User: What chemical problem does this site on the DUF3303 domain-containing protein from Streptomycetaceae pose?

Target: MRVLLTVQMDTEKANKAITGKTLAHTMKSVFERIKPEAAYFGTKDGMRTAYVVFELDEPSDIPTVAEPFFQDLGAKVTFMPVMNFDEVQAGLQKVGAS

Starting minibinder: NNEEEEEDEEVIEVLMELIDEVREARENGEEEKIIEVQFNPSWPEEVWDVIYELIFGDDYEASIKKAEKIIEKLEKRLKQ

The predicted pose of the binder on its target:
Amino acid sequence: MRVLLTVQMDTEKANKAITGKTLAHTMKSVFERIKPEAAYFGTKDGMRTAYVVFELDEPSDIPTVAEPFFQDLGAKVTFMPVMNFDEVQAGLQKVGAS
Amino acid sequence: NNEEEEEDEEVIEVLMELIDEVREARENGEEEKIIEVQFNPSWPEEVWDVIYELIFGDDYEASIKKAEKIIEKLEKRLKQ
Repeated sequence: MRVLLTVQMDTEKANKAITGKTLAHTMKSVFERIKPEAAYFGTKDGMRTAYVVFELDEPSDIPTVAEPFFQDLGAKVTFMPVMNFDEVQAGLQKVGAS
Repeated sequence: NNEEEEEDEEVIEVLMELIDEVREARENGEEEKIIEVQFNPSWPEEVWDVIYELIFGDDYEASIKKAEKIIEKLEKRLKQ
């Protein structure tokens, strides 16, 4: 299932991760596992935020993705099901077929 | 070899684009800008450290200088 992962980082922990040069390691450890389709970086509510689109195979994979961000970045983490354009069209076809 | 040269060229291109985006955001006062970066697991963590400093750091001039040093190193490698 395609999901949008949102990682809104605690300011103090993100400061330490950037200053200590550990942020790249944290991101790499997760991204090598999930192999994101896309990653976007910015700010939200004045906090550093990553937006990551990837394929979530099973709900039991959620802790393997979320825990590094909880522990290293004190992050607020959300997973939201999303669709690309083709997936929206496929869903609308299912609605019309019933 | 071609794969290492293509990777070095890709890193240079991404870093140059990021430097331009950081400078433009500062000039226009755009503090909340979302930057897309394609993750490549074969790139050294040193490159990613600088990318995250460019995006998330508080000293953009220092992070630009670090990125320019990486670019210069890679450009010299490509000329060999």

Model: A binder must satisfy the backbone hydrogen bonds of an exposed strand edge while covering neighboring hydrophobic side chains bordered by charged ones. All structures and outcomes here are computed, with no measured affinities behind them.

User: The opening round makes the binder replacements E31S, E36M and V37Q. What happens?

Model: Glu31 grazes target Thr43, Glu36 rests on Tyr40, and Val37 touches Phe41 while pairing with the Ala39 backbone. The combination scores below the start, which remains the working design. No reliable bound arrangement emerges, and no single replacement can be blamed.

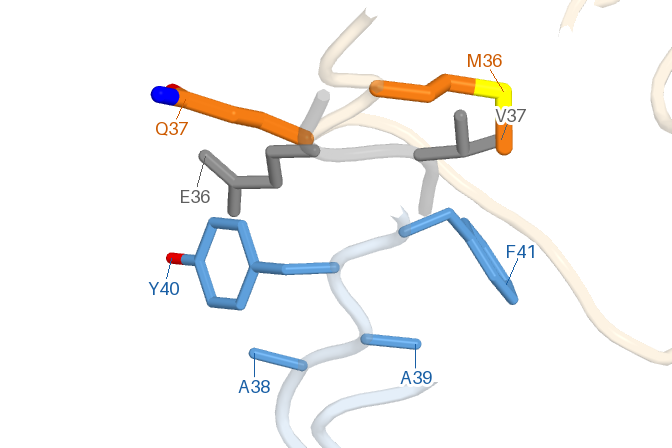
E36M and V37Q near target Ala39, Tyr40 and Phe41, with old side chains gray, new ones orange and target residues blue. Here and below, any dashes link polar atoms that lie close in one sampled model; the description keeps to bonds found in a majority of the models.

User: What about I35K?

Model: Ile35 pairs backbone to backbone with target Phe41. Lysine is predicted to impair binding, and the complex cannot be modelled with confidence. Since lysine offers the same backbone groups, its side chain may unsettle the binder's strand.

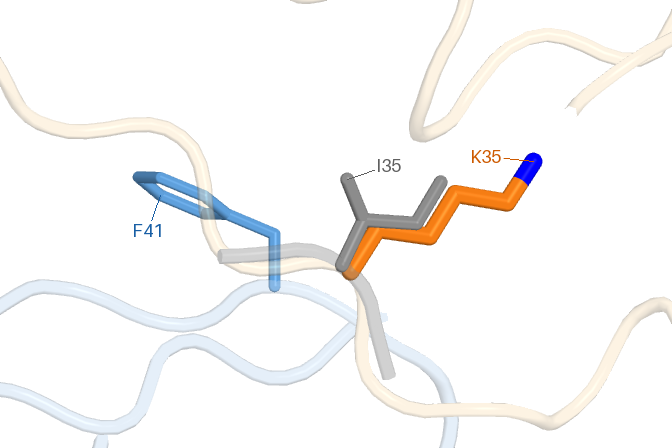
I35K, overlaid on the earlier pose, beside target Phe41.

User: And F56W?

Model: Phe56, in the binder's second helix, sits among target Met9, Ile18, Leu23, Phe41 and Arg48. Tryptophan is computed to be favorable and enters the working design. It trades Ile18 for Met27, keeps a backbone hydrogen bond to Arg48, and adds a bond to the Gly42 backbone. The indole probably suits this pocket by combining hydrophobic bulk with an NH donor.

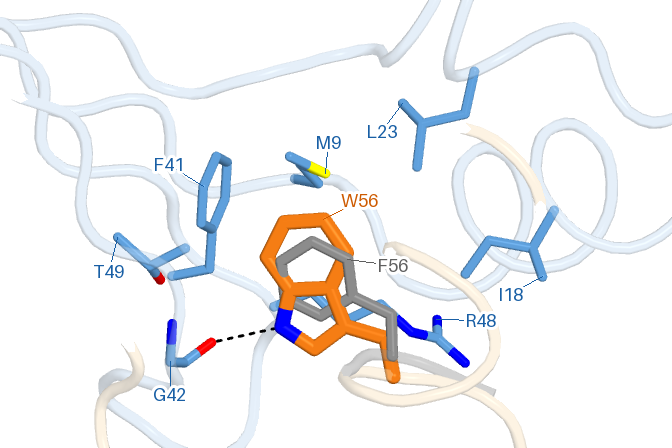
F56W among target Met9, Leu23, Phe41, Gly42 and Arg48.

User: How do K33Y, D49Y and Y52F fare?

Model: Lys33 brushes target Phe41 and Gly42, Asp49 meets Lys21, and Tyr52 covers Leu23, Ala24, Met27 and Phe41. The variant scores far above the working design, so all three carry forward.

Tyr33 pairs with the target's Thr43 backbone, while Tyr49 and Phe52 keep their predecessors' partners. Binder Phe39 reaches target Phe41, binder Pro41 engages target Lys28 and Phe31, and binder Lys66 no longer lies near the like-charged target Lys21. Removing a hydroxyl at 52 may suit the nonpolar patch, but the credit cannot be divided.

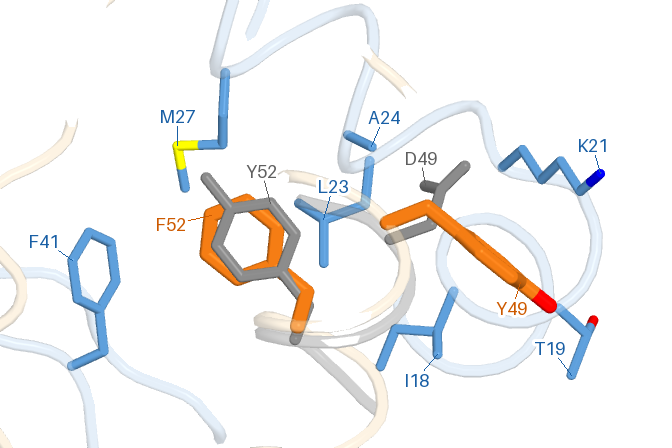
Y52F and D49Y near target Lys21, Leu23, Ala24, Met27 and Phe41.

User: What comes of E31D, E36D and S42P?

Model: Glu36 lies against target Tyr40, while Glu31 and Ser42 skim Thr43 and Lys28, respectively. This round is computed to be strongly unfavorable. Asp31 gains a backbone hydrogen bond to target Thr43 and the other contacts persist, leaving the drop unexplained.

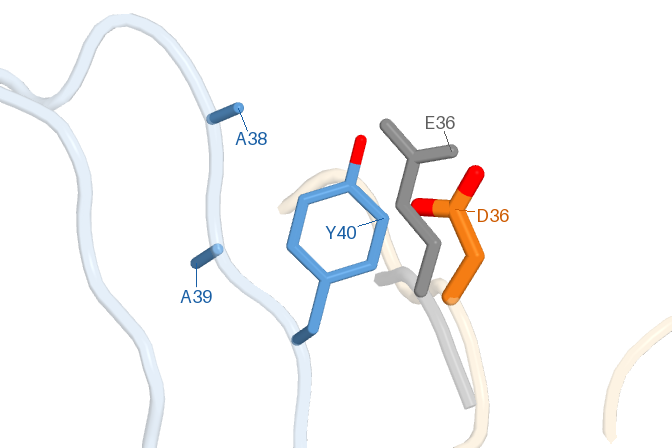
E36D beside target Ala38, Ala39 and Tyr40.

User: And E36M, P41R and W56L?

Model: Glu36 touches target Tyr40, Pro41 meets Lys28, Phe31 and Glu32, and Trp56 fills the pocket by Met9. The set underperforms badly in silico and yields no dependable pose. Losing proline's rigidity or tryptophan's bulk could contribute.

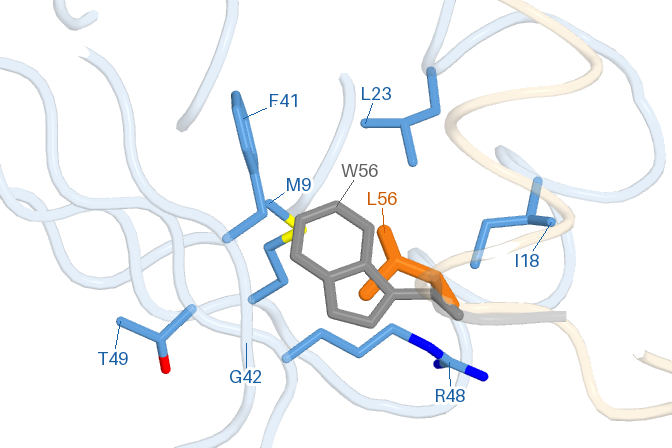
W56L, overlaid on the earlier pose, among target Met9, Leu23, Phe41 and Arg48.

User: What does W48F do?

Model: Trp48 lies along the target helix at Ala24, Met27, Lys28 and Phe31. Phenylalanine is predicted to improve binding and joins the working design. It keeps all those partners except Phe31. Binder Glu45 shifts from target Lys28 to Ala24, and backbone hydrogen bonds to target Thr43 and Arg48 disappear. The smaller ring may seat more comfortably, though the contacts do not establish why.

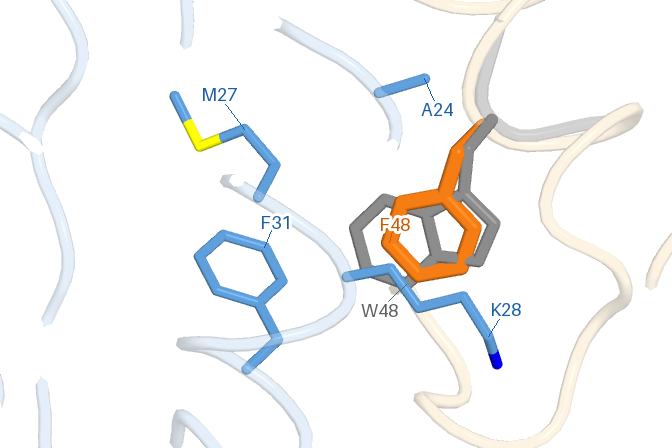
W48F against target Ala24, Met27, Lys28 and Phe31.

User: What about E36D alone?

Model: Glu36 leans on target Tyr40 from the binder's strand. Aspartate scores far below the working design. It still touches Tyr40, and binder Trp56 adds packing against target Gly42, so no lost contact explains this. With charge unchanged, reach may matter, and this replacement could account for the earlier result with E31D and S42P.

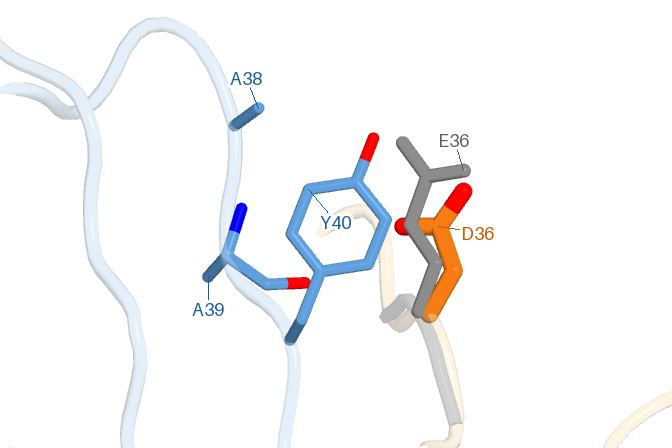
E36D near target Ala38, Ala39 and Tyr40.

User: And F39I?

Model: Phe39, in a binder loop, touches target Phe31 and Phe41. Isoleucine is predicted to be harmless but no better, so phenylalanine stays. Ile39 reaches both rings, with some contacts shifting elsewhere, suggesting that hydrophobic bulk suffices without aromaticity.

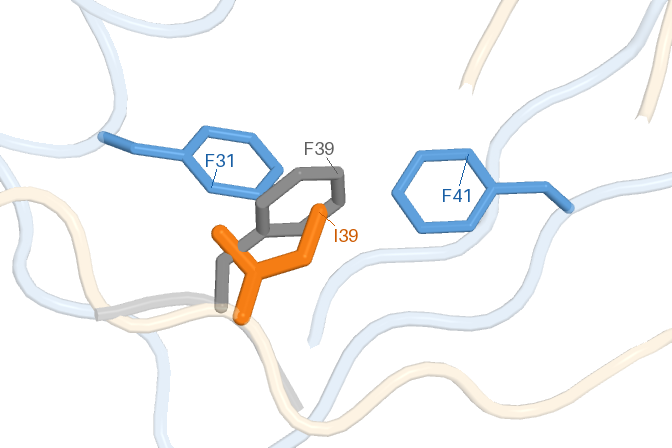
F39I beside target Phe31 and Phe41.

User: How does V37L compare?

Model: Val37 pairs with the target's Ala39 backbone and touches Phe41. Leucine is predicted to be very harmful. Both contacts survive, but binder Trp43 loses its bond to target Lys28, and binder Glu45 moves its packing from target Ala24 and His25 to Lys28. Despite gains elsewhere, the longer side chain may nudge the binder out of position.

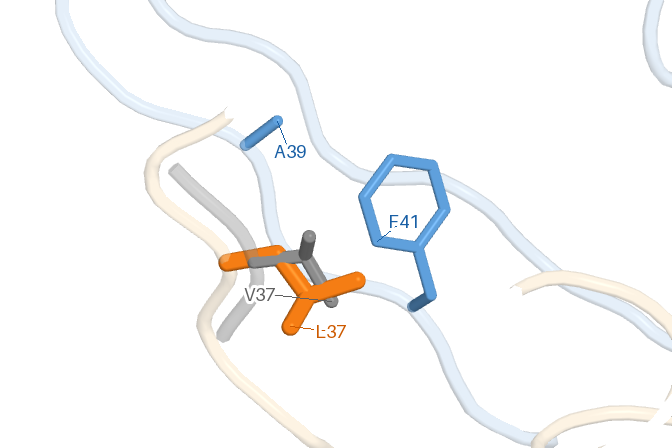
V37L beside target Ala39 and Phe41.

User: What happens with W43E, F48K and Y49L?

Model: The Trp43 backbone bonds to target Lys28, Phe48 covers Ala24, Met27 and Lys28, and Tyr49 rests on Lys21. Together the replacements are predicted to impair binding severely, with no trustworthy placement of the binder. Putting charges where aromatic rings sit is a plausible cause, though none is isolated.

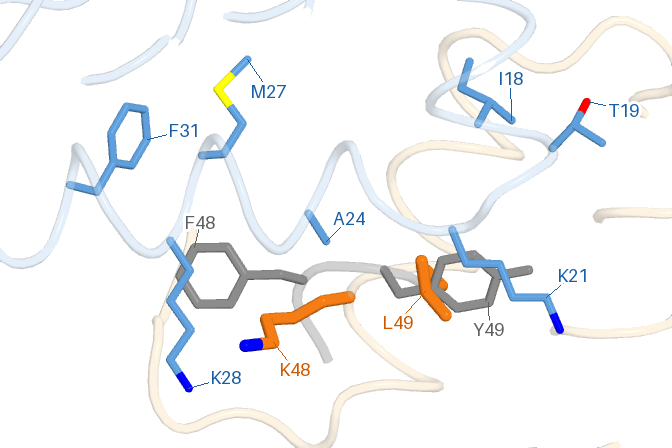
F48K and Y49L near target Lys21, Ala24, Met27 and Lys28.

User: And E61K?

Model: Glu61, in the binder's third helix, has no lasting target contact. The charge reversal scores about level with the working design and is not kept. Lys61 also finds no steady partner, which probably explains the indifference.

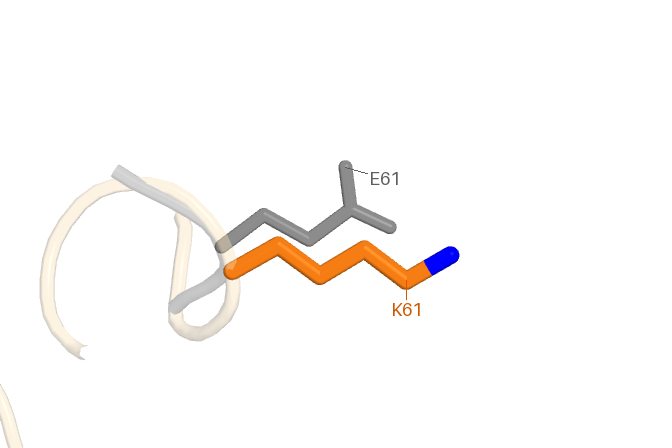
E61K, with no target residue close enough to draw.

User: What about F39Y, E45I and F48L?

Model: Phe39 touches target Phe31 and Phe41, Glu45 meets Ala24 and hydrogen-bonds to His25, and Phe48 spans Ala24, Met27 and Lys28. This round falls far below the working design in silico. Tyr39 keeps its partners, but Ile45 cannot make the hydrogen bond and Leu48 retains only target Lys28. Either loss could matter, as could the added hydroxyl.

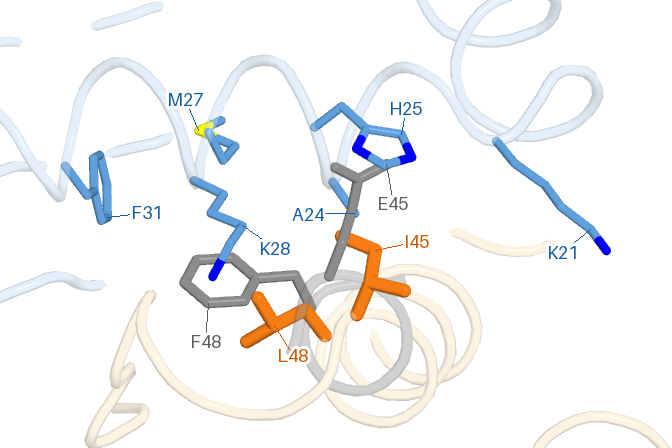
E45I and F48L near target Ala24, His25, Met27 and Lys28.

User: How does E45R fare?

Model: Glu45 sits against target Ala24 and His25, hydrogen-bonding to the histidine. Arginine is computed to be highly unfavorable. It leaves both for target Lys28, and binder Phe48 loses target Ala24 and Met27. A long cation probably fits poorly beside that lysine and disturbs neighboring packing.

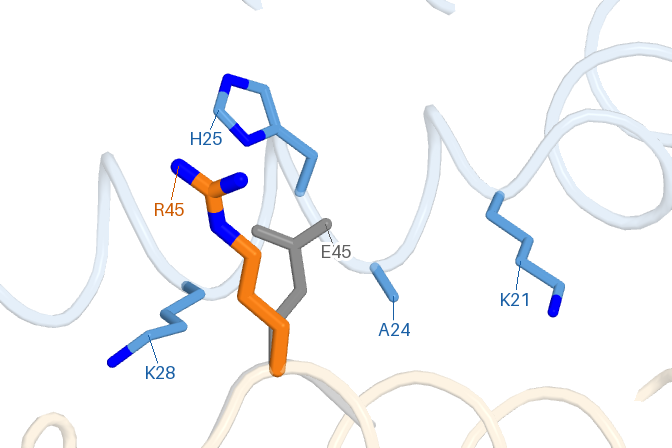
E45R near target Lys21, Ala24, His25 and Lys28.

User: And L78I?

Model: Leu78, in the third helix, makes no persistent target contact. Predicted binding is essentially unchanged, and leucine stays. Ile78 likewise stays off the interface, where a similar hydrophobic residue seems tolerated.

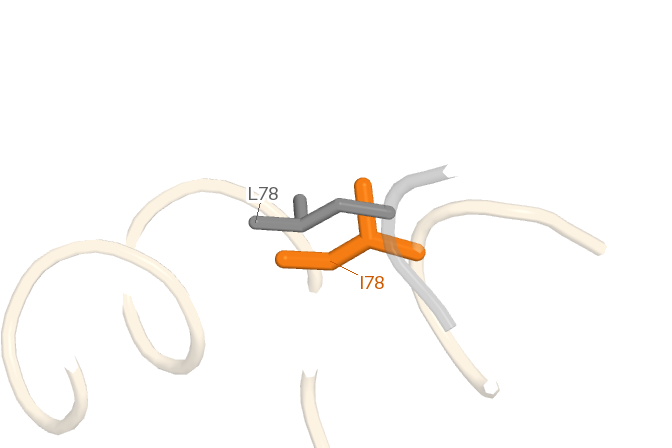
L78I, with no target residue near enough to show.

User: What do Y33F, F48I and I55V give?

Model: Tyr33 now only brushes target Phe41, Gly42 and Thr43, Phe48 covers Ala24, Met27 and Lys28, and Ile55 touches Phe41. The variant underperforms the working design in silico. Phe33 gains backbone bonding to target Thr43 and Val55 keeps Phe41, but Ile48 loses Met27. Binder Glu45 loses its packing, and binder Glu32 bonds to the target's Asp45 backbone, bringing like charges close. Losses along the helix may outweigh gains in the loop.

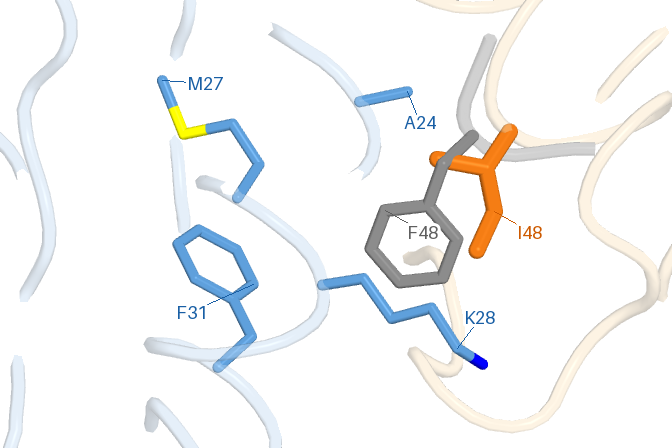
F48I against target Ala24, Met27, Lys28 and Phe31.

User: What about W56L by itself?

Model: Trp56 contacts target Met9, Leu23, Phe41, Arg48 and Thr49 and bonds to the Gly42 backbone. Leucine is predicted to impair binding greatly. It touches only Gly42 and Arg48, with a backbone hydrogen bond to the latter. It apparently cannot fill the pocket and lacks the indole donor, consistent with the F56W result.

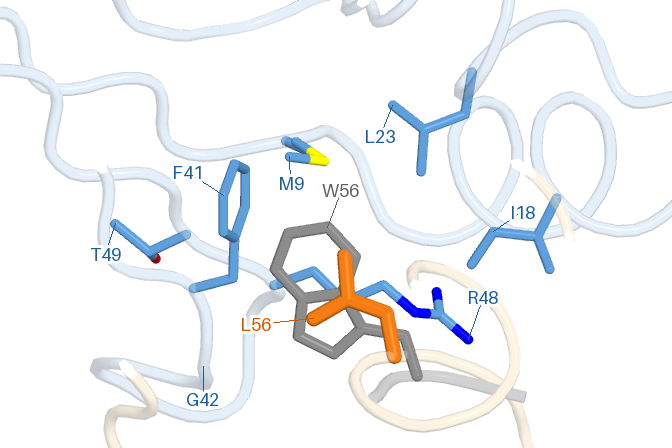
W56L among target Met9, Leu23, Phe41, Gly42 and Arg48.

User: And I55T?

Model: Ile55 rests against target Phe41. Threonine scores far below the working design. It still touches the ring, but while loop contacts grow, binder Glu45 and Phe48 lose target Ala24, and Phe48 also loses Met27. A smaller, polar residue may support the binder's helix less well on this hydrophobic surface.

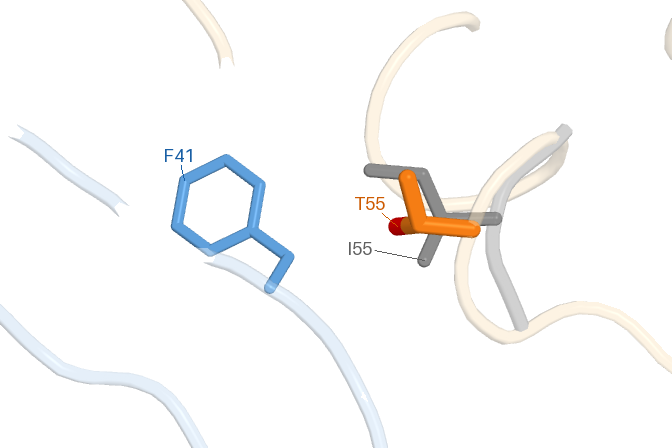
I55T beside target Phe41.

User: Which design comes out best overall?

Model: The one carrying K33Y, W48F, D49Y, Y52F and F56W. It far outperforms the start in silico, with a confidently predicted interface.

Its sequence: NNEEEEEDEEVIEVLMELIDEVREARENGEEEYIIEVQFNPSWPEEVFYVIFELIWGDDYEASIKKAEKIIEKLEKRLKQ

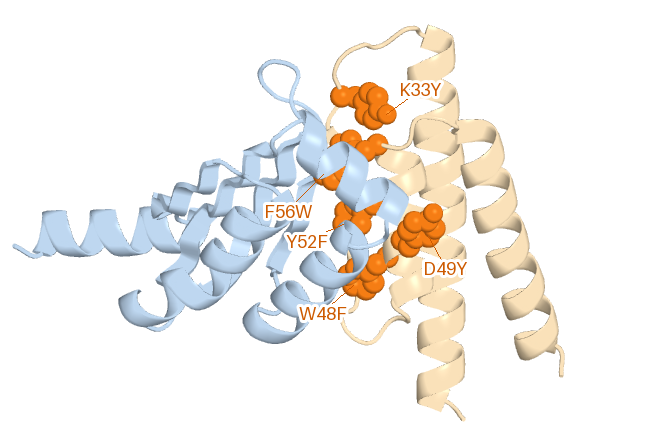
The whole final complex, with the target pale blue, the binder pale orange and side chains that differ from the start as orange spheres.

User: What does this target want from a binder?

Model: The predictions favor backbone pairing of binder Ile35 and Val37 with target Phe41 and Ala39, with Ile34 and a glutamate at binder position 36 against target Tyr40. From the binder's helix, they favor tryptophan at 56 to fill the pocket and bond to target Gly42, isoleucine at 55, phenylalanine at 48 over target Met27, and glutamate at 45 for target His25. Binder Tyr33, Tyr49 and Phe52 are supported only as a group, while position 39 accepts phenylalanine or isoleucine.

They disfavor lysine at binder position 35, arginine at 45, threonine at 55 and leucine at 56. Even shortening 36 or enlarging 37 by one carbon carries a large predicted cost, so those side chains need to match in size as well as chemistry.